The target is a plasmid stabilization system protein from Coriobacteriia, or possibly one domain of it. Its site is a mostly helical patch of aromatic and aliphatic side chains, bordered by charged and polar ones.

Target sequence: MLDLVWRPRAHLDRESIAFYLGFERKSPQAALDAMQRIDAALDRVRAFPESGGHLHMDDLHYTEYRTVFANPYTVYYRFDDTTLTVYRVLHQRQNIDTYALIDFDSNF

Starting design, an 80-residue minibinder: MKGEKELKRLIKEAEEKMKENPAQFALVKLFFKRVLHGFLSKEEMKKNLKFLESQYPKVKEKNKKLFQEMIDVVKEVIKE

Modelled complex:
Amino acid sequence: MLDLVWRPRAHLDRESIAFYLGFERKSPQAALDAMQRIDAALDRVRAFPESGGHLHMDDLHYTEYRTVFANPYTVYYRFDDTTLTVYRVLHQRQNIDTYALIDFDSNF
Amino acid sequence: MKGEKELKRLIKEAEEKMKENPAQFALVKLFFKRVLHGFLSKEEMKKNLKFLESQYPKVKEKNKKLFQEMIDVVKEVIKE
């Protein structure tokens, strides 16, 4: 299985989802269940990284982003021979634009 | 900000207790991080703190004292 790395913005995405479900919807169990579904989806693509979908963009430099579904969220990732990197976790109704993926090479 | 070091310490303790009370200490961790980073108004802090207090009966007995300590720290932050 590939090593898992979370970009800082992906951490914020995950935390925002958990906070919304836990505090706004007052459902700590729903928050936990959503995190478990995201973790399970990531385990699948860490084992089989090419099994995920492809992000379709008009700009060719974003065709290398992959997707895996963790209902109702889409996890956006890339991978190499050793590492799977999570870039965003967005609700399926949210649109991702080209520039949302460019500015994420800071673990600072 | 005042209490930053204490909030960071309690975030780490909440992570350790998530293995025992996953939902409740995950809520504490998320709340403390948002308080630490200034993402919540005083009214939002009060609202979310009330909900967090309602989770107290679901915390394992051995961890209730720590959970209450965490709640009390945020109460002091809100008073500022």
């Amino acid at each position: 299985m590939l090593d898992l790395v979370w970009r800082p913005r992906a951490h914020l995405d995950r935390e925002s989802i958990a906070f919304y479900l836990g505090f706004e919807r007052k459902s700590p169990q729903a928050a936990l269940d959503a995190m478990q579904r995201i973790d399970a989806a990531l385990d699948r693509v860490r084992a089989f990284p090419e099994s995920g979908g492809h992000l379709h963009m008009d700009d060719l430099h974003y065709t290398e982003y992959r997707t895996v579904f963790a209902n109702p969220y889409t996890v956006y990732y890339r991978f190499d021979d050793t590492t799977l990197t999570v870039y965003r976790v967005l609700h399926q109704r949210q649109n991702i634009d080209t520039y949302a993926l460019i500015d994420f090479d800071s673990n600072f | 900000m005042k209490g930053e070091k204490e909030l960071k310490r309690l975030i780490k303790e909440a992570e350790e207790k998530m293995k025992e009370n996953p939902a409740q200490f995950a809520l504490v961790k998320l709340f403390f991080k948002r308080v630490l980073h200034g993402f919540l108004s005083k009214e939002e802090m009060k609202k979310n703190l009330k909900f967090l207090e309602s989770q107290y009966p679901k915390v394992k007995e051995k961890n209730k004292k720590l959970f209450q300590e965490m709640i009390d720290v945020v109460k002091e932050v809100i008073k500022e």

The binder lays its second and third helices against target Phe19, Phe23, Pro28 and Leu32, with salt bridges to target Glu15 and Glu24. All structures and effects on binding described here are computed, not measured. Each trial modifies the best design so far, called the reference, and is compared with it.

Problem. Binder Val35, in helix 2, has no lasting target contact, and Gln55, in helix 3, grazes target Pro28. Is the V35I, Q55W variant predicted to bind more tightly or more loosely than the starting design?

Solution. More loosely, and the variant cannot be placed reliably on the target. Tryptophan may be too bulky for the edge of the site, but its effect cannot be separated from the isoleucine's.

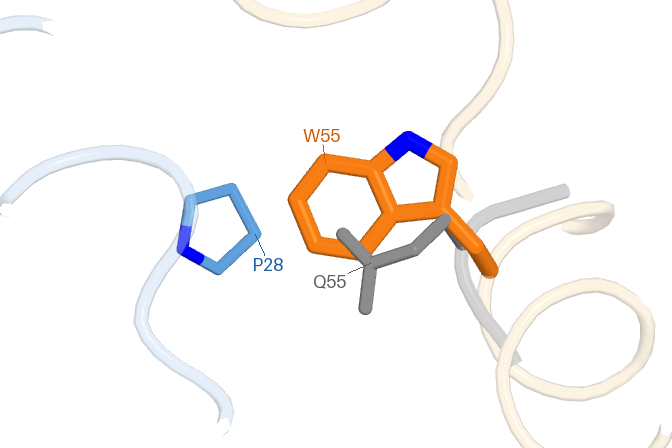
Q55W near target Pro28, with the variant laid onto the earlier pose, the old side chain gray, the new one orange and the target's residues blue. Each close-up shows one of several predicted models, with close polar atoms joined by dashes; only those that persist from model to model count as bonds in the text.

Problem. Binder Pro22, in helix 2, rests on target Leu32, and binder Asn48, in helix 3, on target Phe23. Is a variant with P22W and N48M expected to be at least as good as the reference?

Solution. No, it is predicted to fall short, and its position is uncertain. Trading a compact, rigid proline for a large indole could disturb the local fit, though the methionine may also contribute.

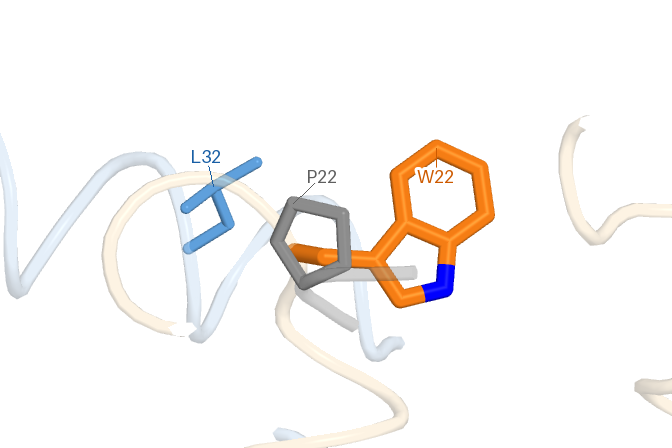
P22W beside target Leu32.

Problem. Binder Lys17, in helix 1, and Val77, in helix 4, make no steady contact with the target. Would K17A with V77I give a stronger or weaker predicted binder?

Solution. Stronger, as modelled, and this variant becomes the reference. Neither new residue engages the target, so the contacts do not explain the gain. An effect on the binder's own fold is possible.

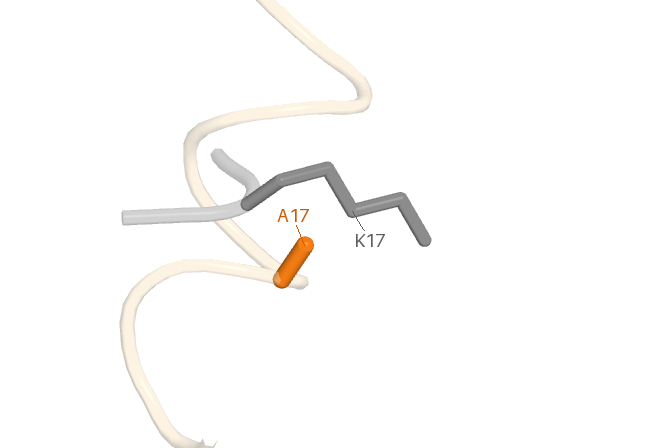
K17A, with no target residue close enough to draw.

Problem. Binder Phe51, in helix 3, lies against target Phe23, Lys26 and Pro28. Would F51W change predicted binding?

Solution. Yes, computed binding is far weaker, and no dependable arrangement of the complex emerges. Tryptophan is still aromatic, so the likely difficulty is fitting its larger double ring into a space that suits phenylalanine.

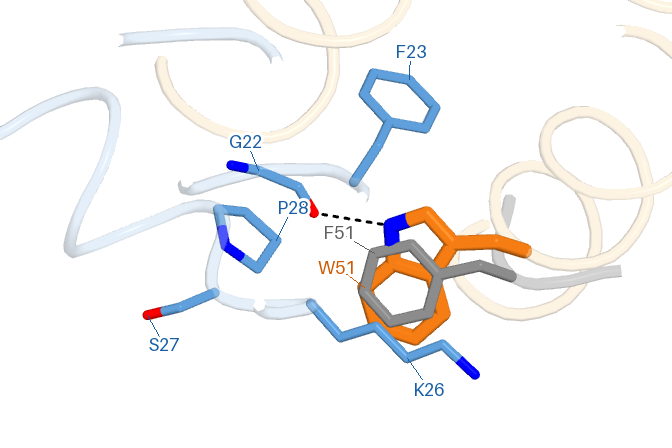
F51W among target Gly22, Phe23, Lys26, Ser27 and Pro28.

Problem. Binder Ala26, in helix 2, has no consistent contact with the target. Would A26L disrupt predicted binding?

Solution. No, it greatly enhances predicted binding and is carried forward. The leucine reaches target Ala31 and Leu32, and binder Ala23 now meets target Leu32 too. The longer side chain probably buries a nonpolar patch that alanine's methyl group leaves uncovered.

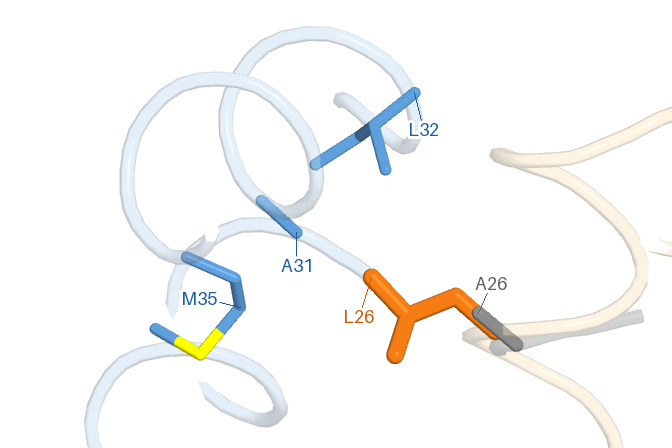
A26L with target Ala31, Leu32 and Met35.

Problem. Binder Leu30, in helix 2, sits against target Glu15, Ala18 and Phe19. Is the L30K variant expected to bind more weakly or more strongly than the reference?

Solution. Far more weakly, by prediction. The lysine still touches target Ala18 and forms a salt bridge with Glu15, but it loses Phe19 and approaches the target's positively charged Arg14. The new ion pair apparently cannot repay the lost hydrophobic packing and the added repulsion.

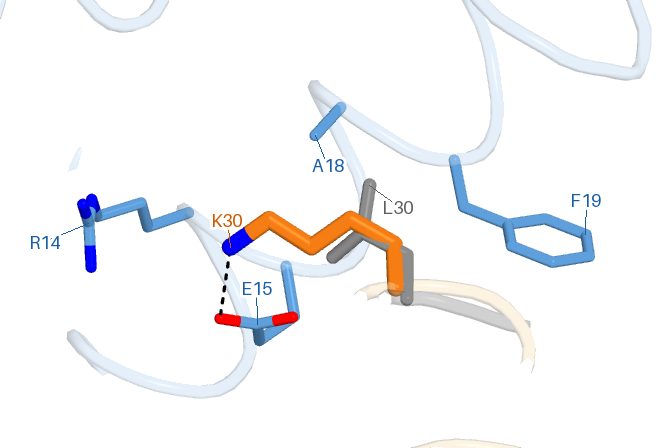
L30K with target Arg14, Glu15, Ala18 and Phe19.

Problem. Along binder helix 2, Ala23 touches target Pro28 and Leu32, Lys33 pairs with target Glu15, and Arg34 lies on target Phe19 while hydrogen bonding to Ser16. Do A23Q, K33N and R34V together tighten or loosen predicted binding?

Solution. Neither; modelled binding is about the same, and the reference stays. The glutamine keeps alanine's contacts and adds packing and a hydrogen bond with target Gln29. The valine retains target Phe19, but the Ser16 bond and Glu15 salt bridge disappear, as does some packing by binder Leu30, Leu40 and Phe51. Gains may offset losses, or these polar links may matter little.

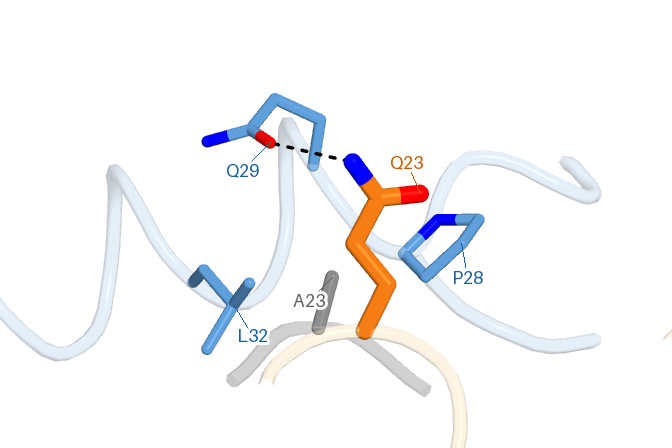
A23Q with target Pro28, Gln29 and Leu32.

Problem. Binder Leu26 covers target Ala31 and Leu32. If the bar is the reference's predicted affinity, does L26K clear it?

Solution. No, its computed affinity is lower. The lysine keeps contact with target Leu32 but loses Ala31. Its methylene chain can probably replace only part of leucine's branched surface, and its charged tip is ill suited to a nonpolar patch.

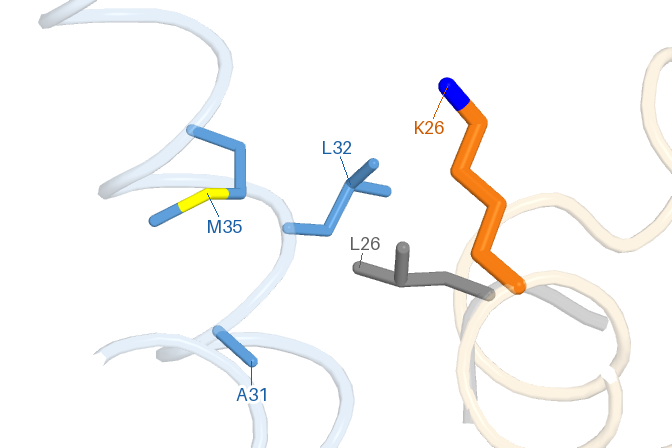
L26K with target Ala31, Leu32 and Met35.

Problem. In the reference, binder Leu52, in helix 3, touches target Phe23. Would L52F make the modelled interaction stronger or weaker?

Solution. Weaker, in the prediction. The phenylalanine holds no steady target contact, and binder Arg34 loses its hydrogen bond to target Ser16. That change on another helix suggests that accommodating the ring shifts the binder's packing.

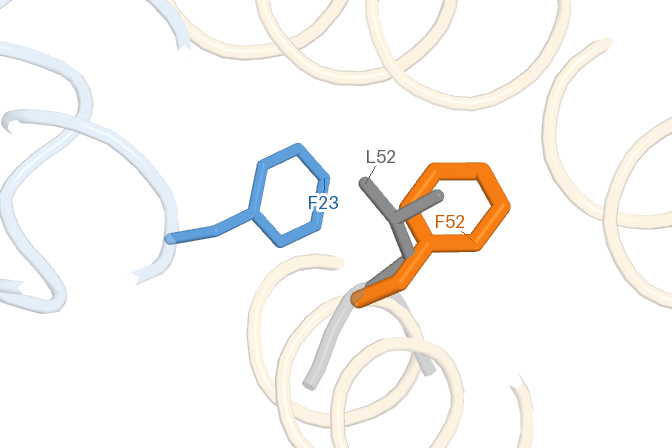
L52F near target Phe23.

Problem. Binder Leu27, in helix 2, nestles against target Gly22, Phe23 and Pro28. Is the L27R variant expected to bind any differently from the reference?

Solution. Yes, it is predicted to bind far more weakly, with no trustworthy placement on the target. Arginine would probably force a long, charged side chain into a snug, nonpolar part of the interface, where it would have to shed its surrounding water.

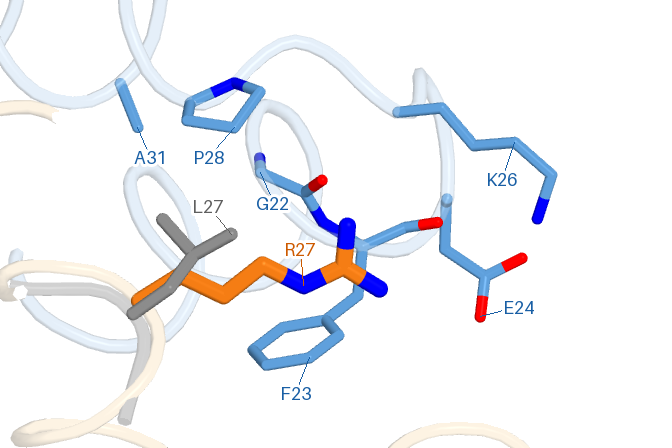
L27R laid onto the earlier pose, with target residues including Gly22, Phe23 and Pro28.

Problem. Binder Ala23, Leu27 and Phe51 surround target Pro28, and the latter two also touch target Phe23. Would A23L, L27T and F51Q together disrupt modelled binding?

Solution. Yes, predicted binding is severely disrupted, and the binder's location is unresolved. Two large hydrophobic side chains become polar, plausibly stripping the cover from target Phe23 and Pro28. The trial does not apportion the loss among the substitutions.

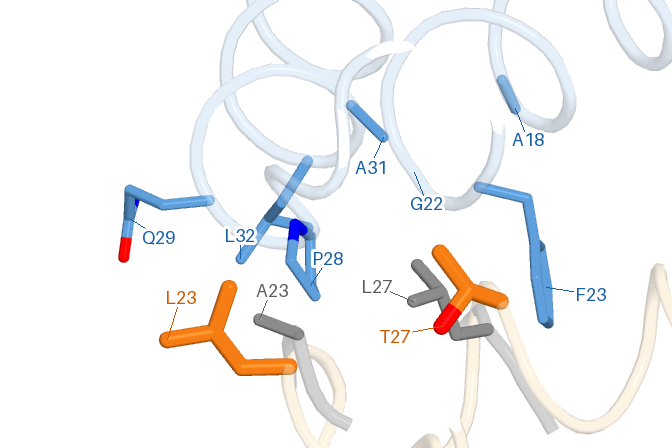
L27T and A23L with target residues including Gly22, Phe23, Pro28 and Leu32.

Problem. Binder Ala23 meets target Pro28 and Leu32, binder Leu26 meets target Ala31 and Leu32, and binder Arg34 meets target Ser16 and Phe19. With A23K, L26K and R34M, is expected binding weaker or stronger?

Solution. Far weaker, as computed. The binder adopts a different pose, with the methionine against target Leu55, Met57, Tyr62 and Ile96. Binder Lys23 only brushes target Asp59, and binder Lys26 skims target Thr98 and Tyr99. The new charges may make the original nonpolar patch unfavorable, which would agree with the result for L26K alone.

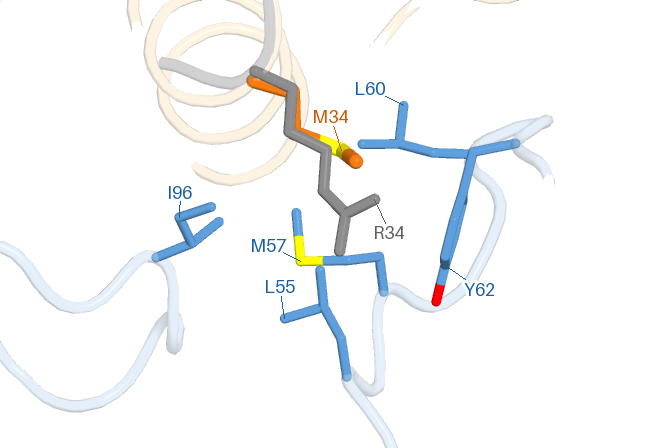
R34M with target Leu55, Met57, Leu60, Tyr62 and Ile96, the old binder laid onto the new pose.

Problem. Binder Ala23 contacts target Pro28 and Leu32, binder Arg34 contacts target Ser16 and Phe19, and binder Leu52 contacts target Phe23. Is the A23I, R34H, L52F variant predicted to hold the target more tightly or more loosely?

Solution. Much more loosely, according to the prediction, which leaves the new contacts unknown. L52F is already unfavorable alone. Crowding by the branched isoleucine or histidine's shorter reach may add to the cost.

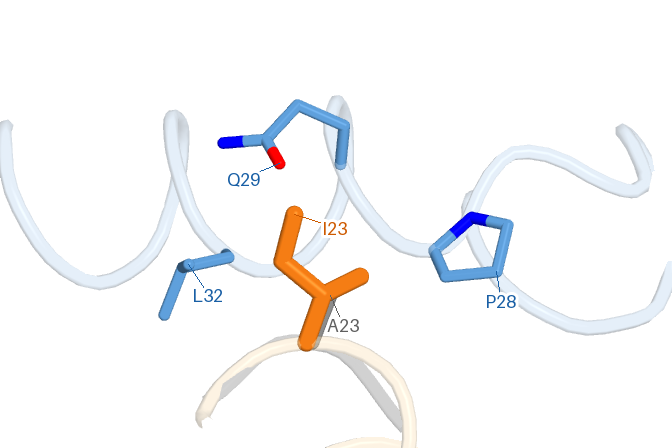
A23I laid onto the earlier pose, with target Pro28, Gln29 and Leu32.

Problem. Binder Leu26 spans target Ala31 and Leu32. Does L26S at least match the reference in computed binding?

Solution. No, it is predicted to fall short. Serine hardly reaches target Leu32, and binder Leu40, in a loop, loses contact with target Phe19. Alanine, lysine and serine all trail leucine here, suggesting that the position needs both bulk and nonpolar character.

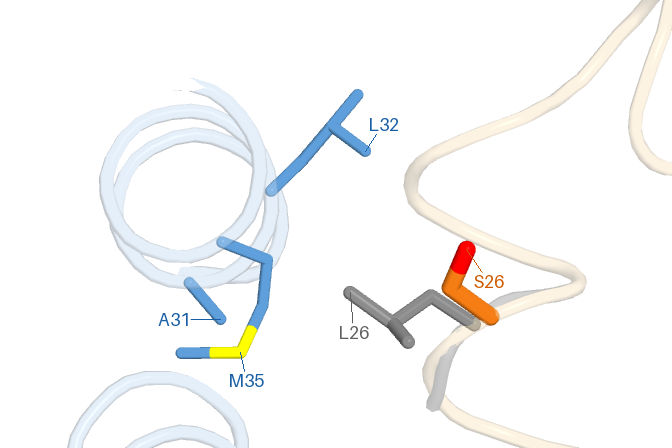
L26S with target Ala31, Leu32 and Met35.

Problem. Binder Ala23 lies on target Pro28 and Leu32, binder Phe31 on target Phe23, and binder Phe51 on target Phe23, Lys26 and Pro28. Would A23W, F31Y and F51I yield a stronger or weaker predicted binder?

Solution. A far weaker one, as modelled, without a well-defined complex. All three new side chains have substantial nonpolar surface, so shape may be the issue: tryptophan adds bulk, tyrosine adds a hydroxyl, and isoleucine replaces a flat ring. None is tested alone.

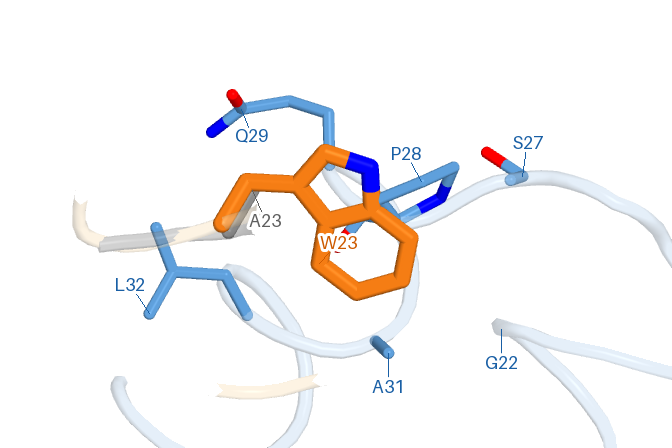
A23W laid onto the earlier pose, with target residues including Pro28, Gln29 and Leu32.

Problem. Binder Arg9 in helix 1, Phe32 in helix 2 and Lys60 in a loop all lack persistent target contacts. Would R9K, F32T and K60S alter expected binding?

Solution. No, predicted binding is essentially unchanged, and the substitutions are not kept. The new residues also stay out of the interface, which probably explains why they are tolerated.

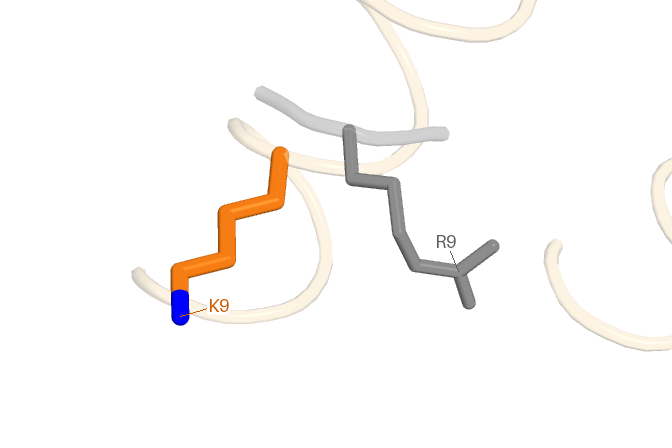
R9K, with no target residue near enough to show.

Problem. Binder Asn48 touches target Phe23, while binder Met70 and Ile77, in helix 4, have no regular target contact. Would N48Y, M70A and I77V disrupt computed binding?

Solution. No, they enhance predicted binding, and the variant becomes the reference. The tyrosine lies against target Phe19, Phe23 and Glu24 and hydrogen bonds to Glu24. Meanwhile, binder Ala23 loses target Leu32, binder Arg34 its bond to target Ser16, and binder Leu40 its contact with target Phe19. A ring that meets aromatic neighbors while offering its hydroxyl to a carboxylate is a plausible source of the gain, but the helix 4 substitutions may share the credit.

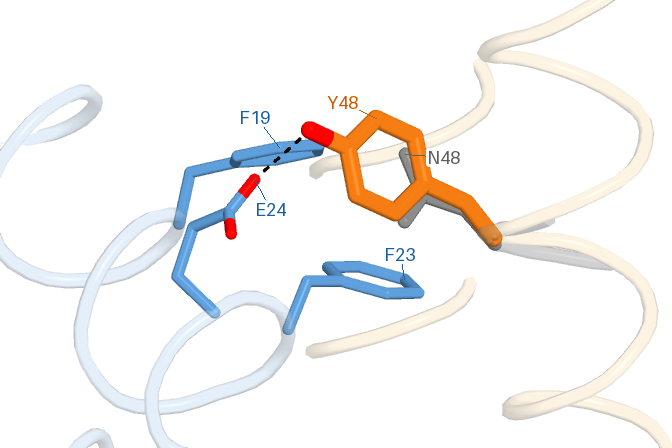
N48Y with target Phe19, Phe23 and Glu24.

Problem. Binder Leu27 still rests against target Gly22, Phe23 and Pro28. Would L27H make predicted binding weaker or stronger than that of the new reference?

Solution. Far weaker, by prediction, and no reliable binding geometry is found. Histidine is much closer to leucine in size than arginine is, yet both fare poorly. This spot seems to disfavor polar groups, and a flat ring may also fit badly.

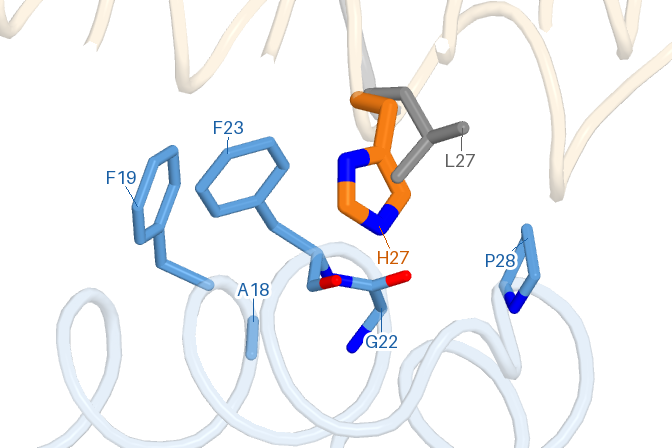
L27H with target Ala18, Phe19, Gly22, Phe23 and Pro28.

The best design overall carries K17A, A26L, N48Y and M70A, with position 77 back at its original valine. It is predicted to bind far better than the starting design, and its interface is modelled with confidence.

Final sequence: MKGEKELKRLIKEAEEAMKENPAQFLLVKLFFKRVLHGFLSKEEMKKYLKFLESQYPKVKEKNKKLFQEAIDVVKEVIKE

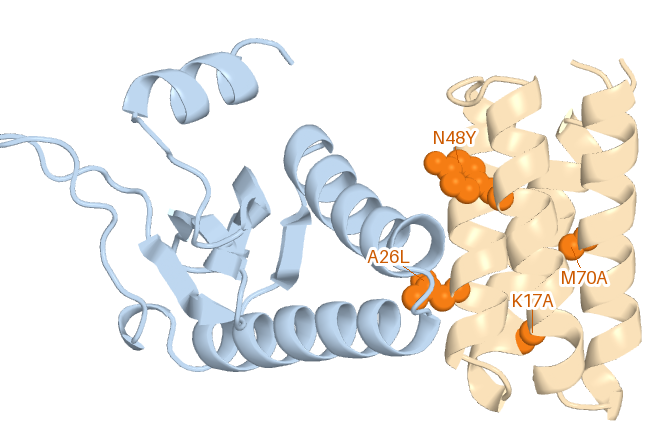
The whole final complex, with the target pale blue, the binder pale orange and the side chains that differ from the start as orange spheres.

Against this target, the predictions favor a closely fitted hydrophobic face on binder helices 2 and 3. Leucine is preferred at binder position 26 for target Ala31 and Leu32, at 27 for target Gly22, Phe23 and Pro28, and at 30 for target Ala18 and Phe19. Binder Phe31, Tyr48 and Phe51 gather around target Phe23, although only Phe51 is tested by a single substitution.

Polar groups appear best placed at the rim, where binder Lys33 pairs with target Glu15, and binder Lys47 and the Tyr48 hydroxyl engage target Glu24. Binder positions 23, 33 and 34 show some latitude, accepting glutamine, asparagine and valine together.

The predictions argue against charged or polar side chains at binder positions 26 and 27, and against lysine at 30 even though it gains a salt bridge. They also disfavor enlarging binder Phe51 to tryptophan or Leu52 to phenylalanine. Added bulk seems to pay where it reaches uncovered target surface and to cost where the existing side chain already fits.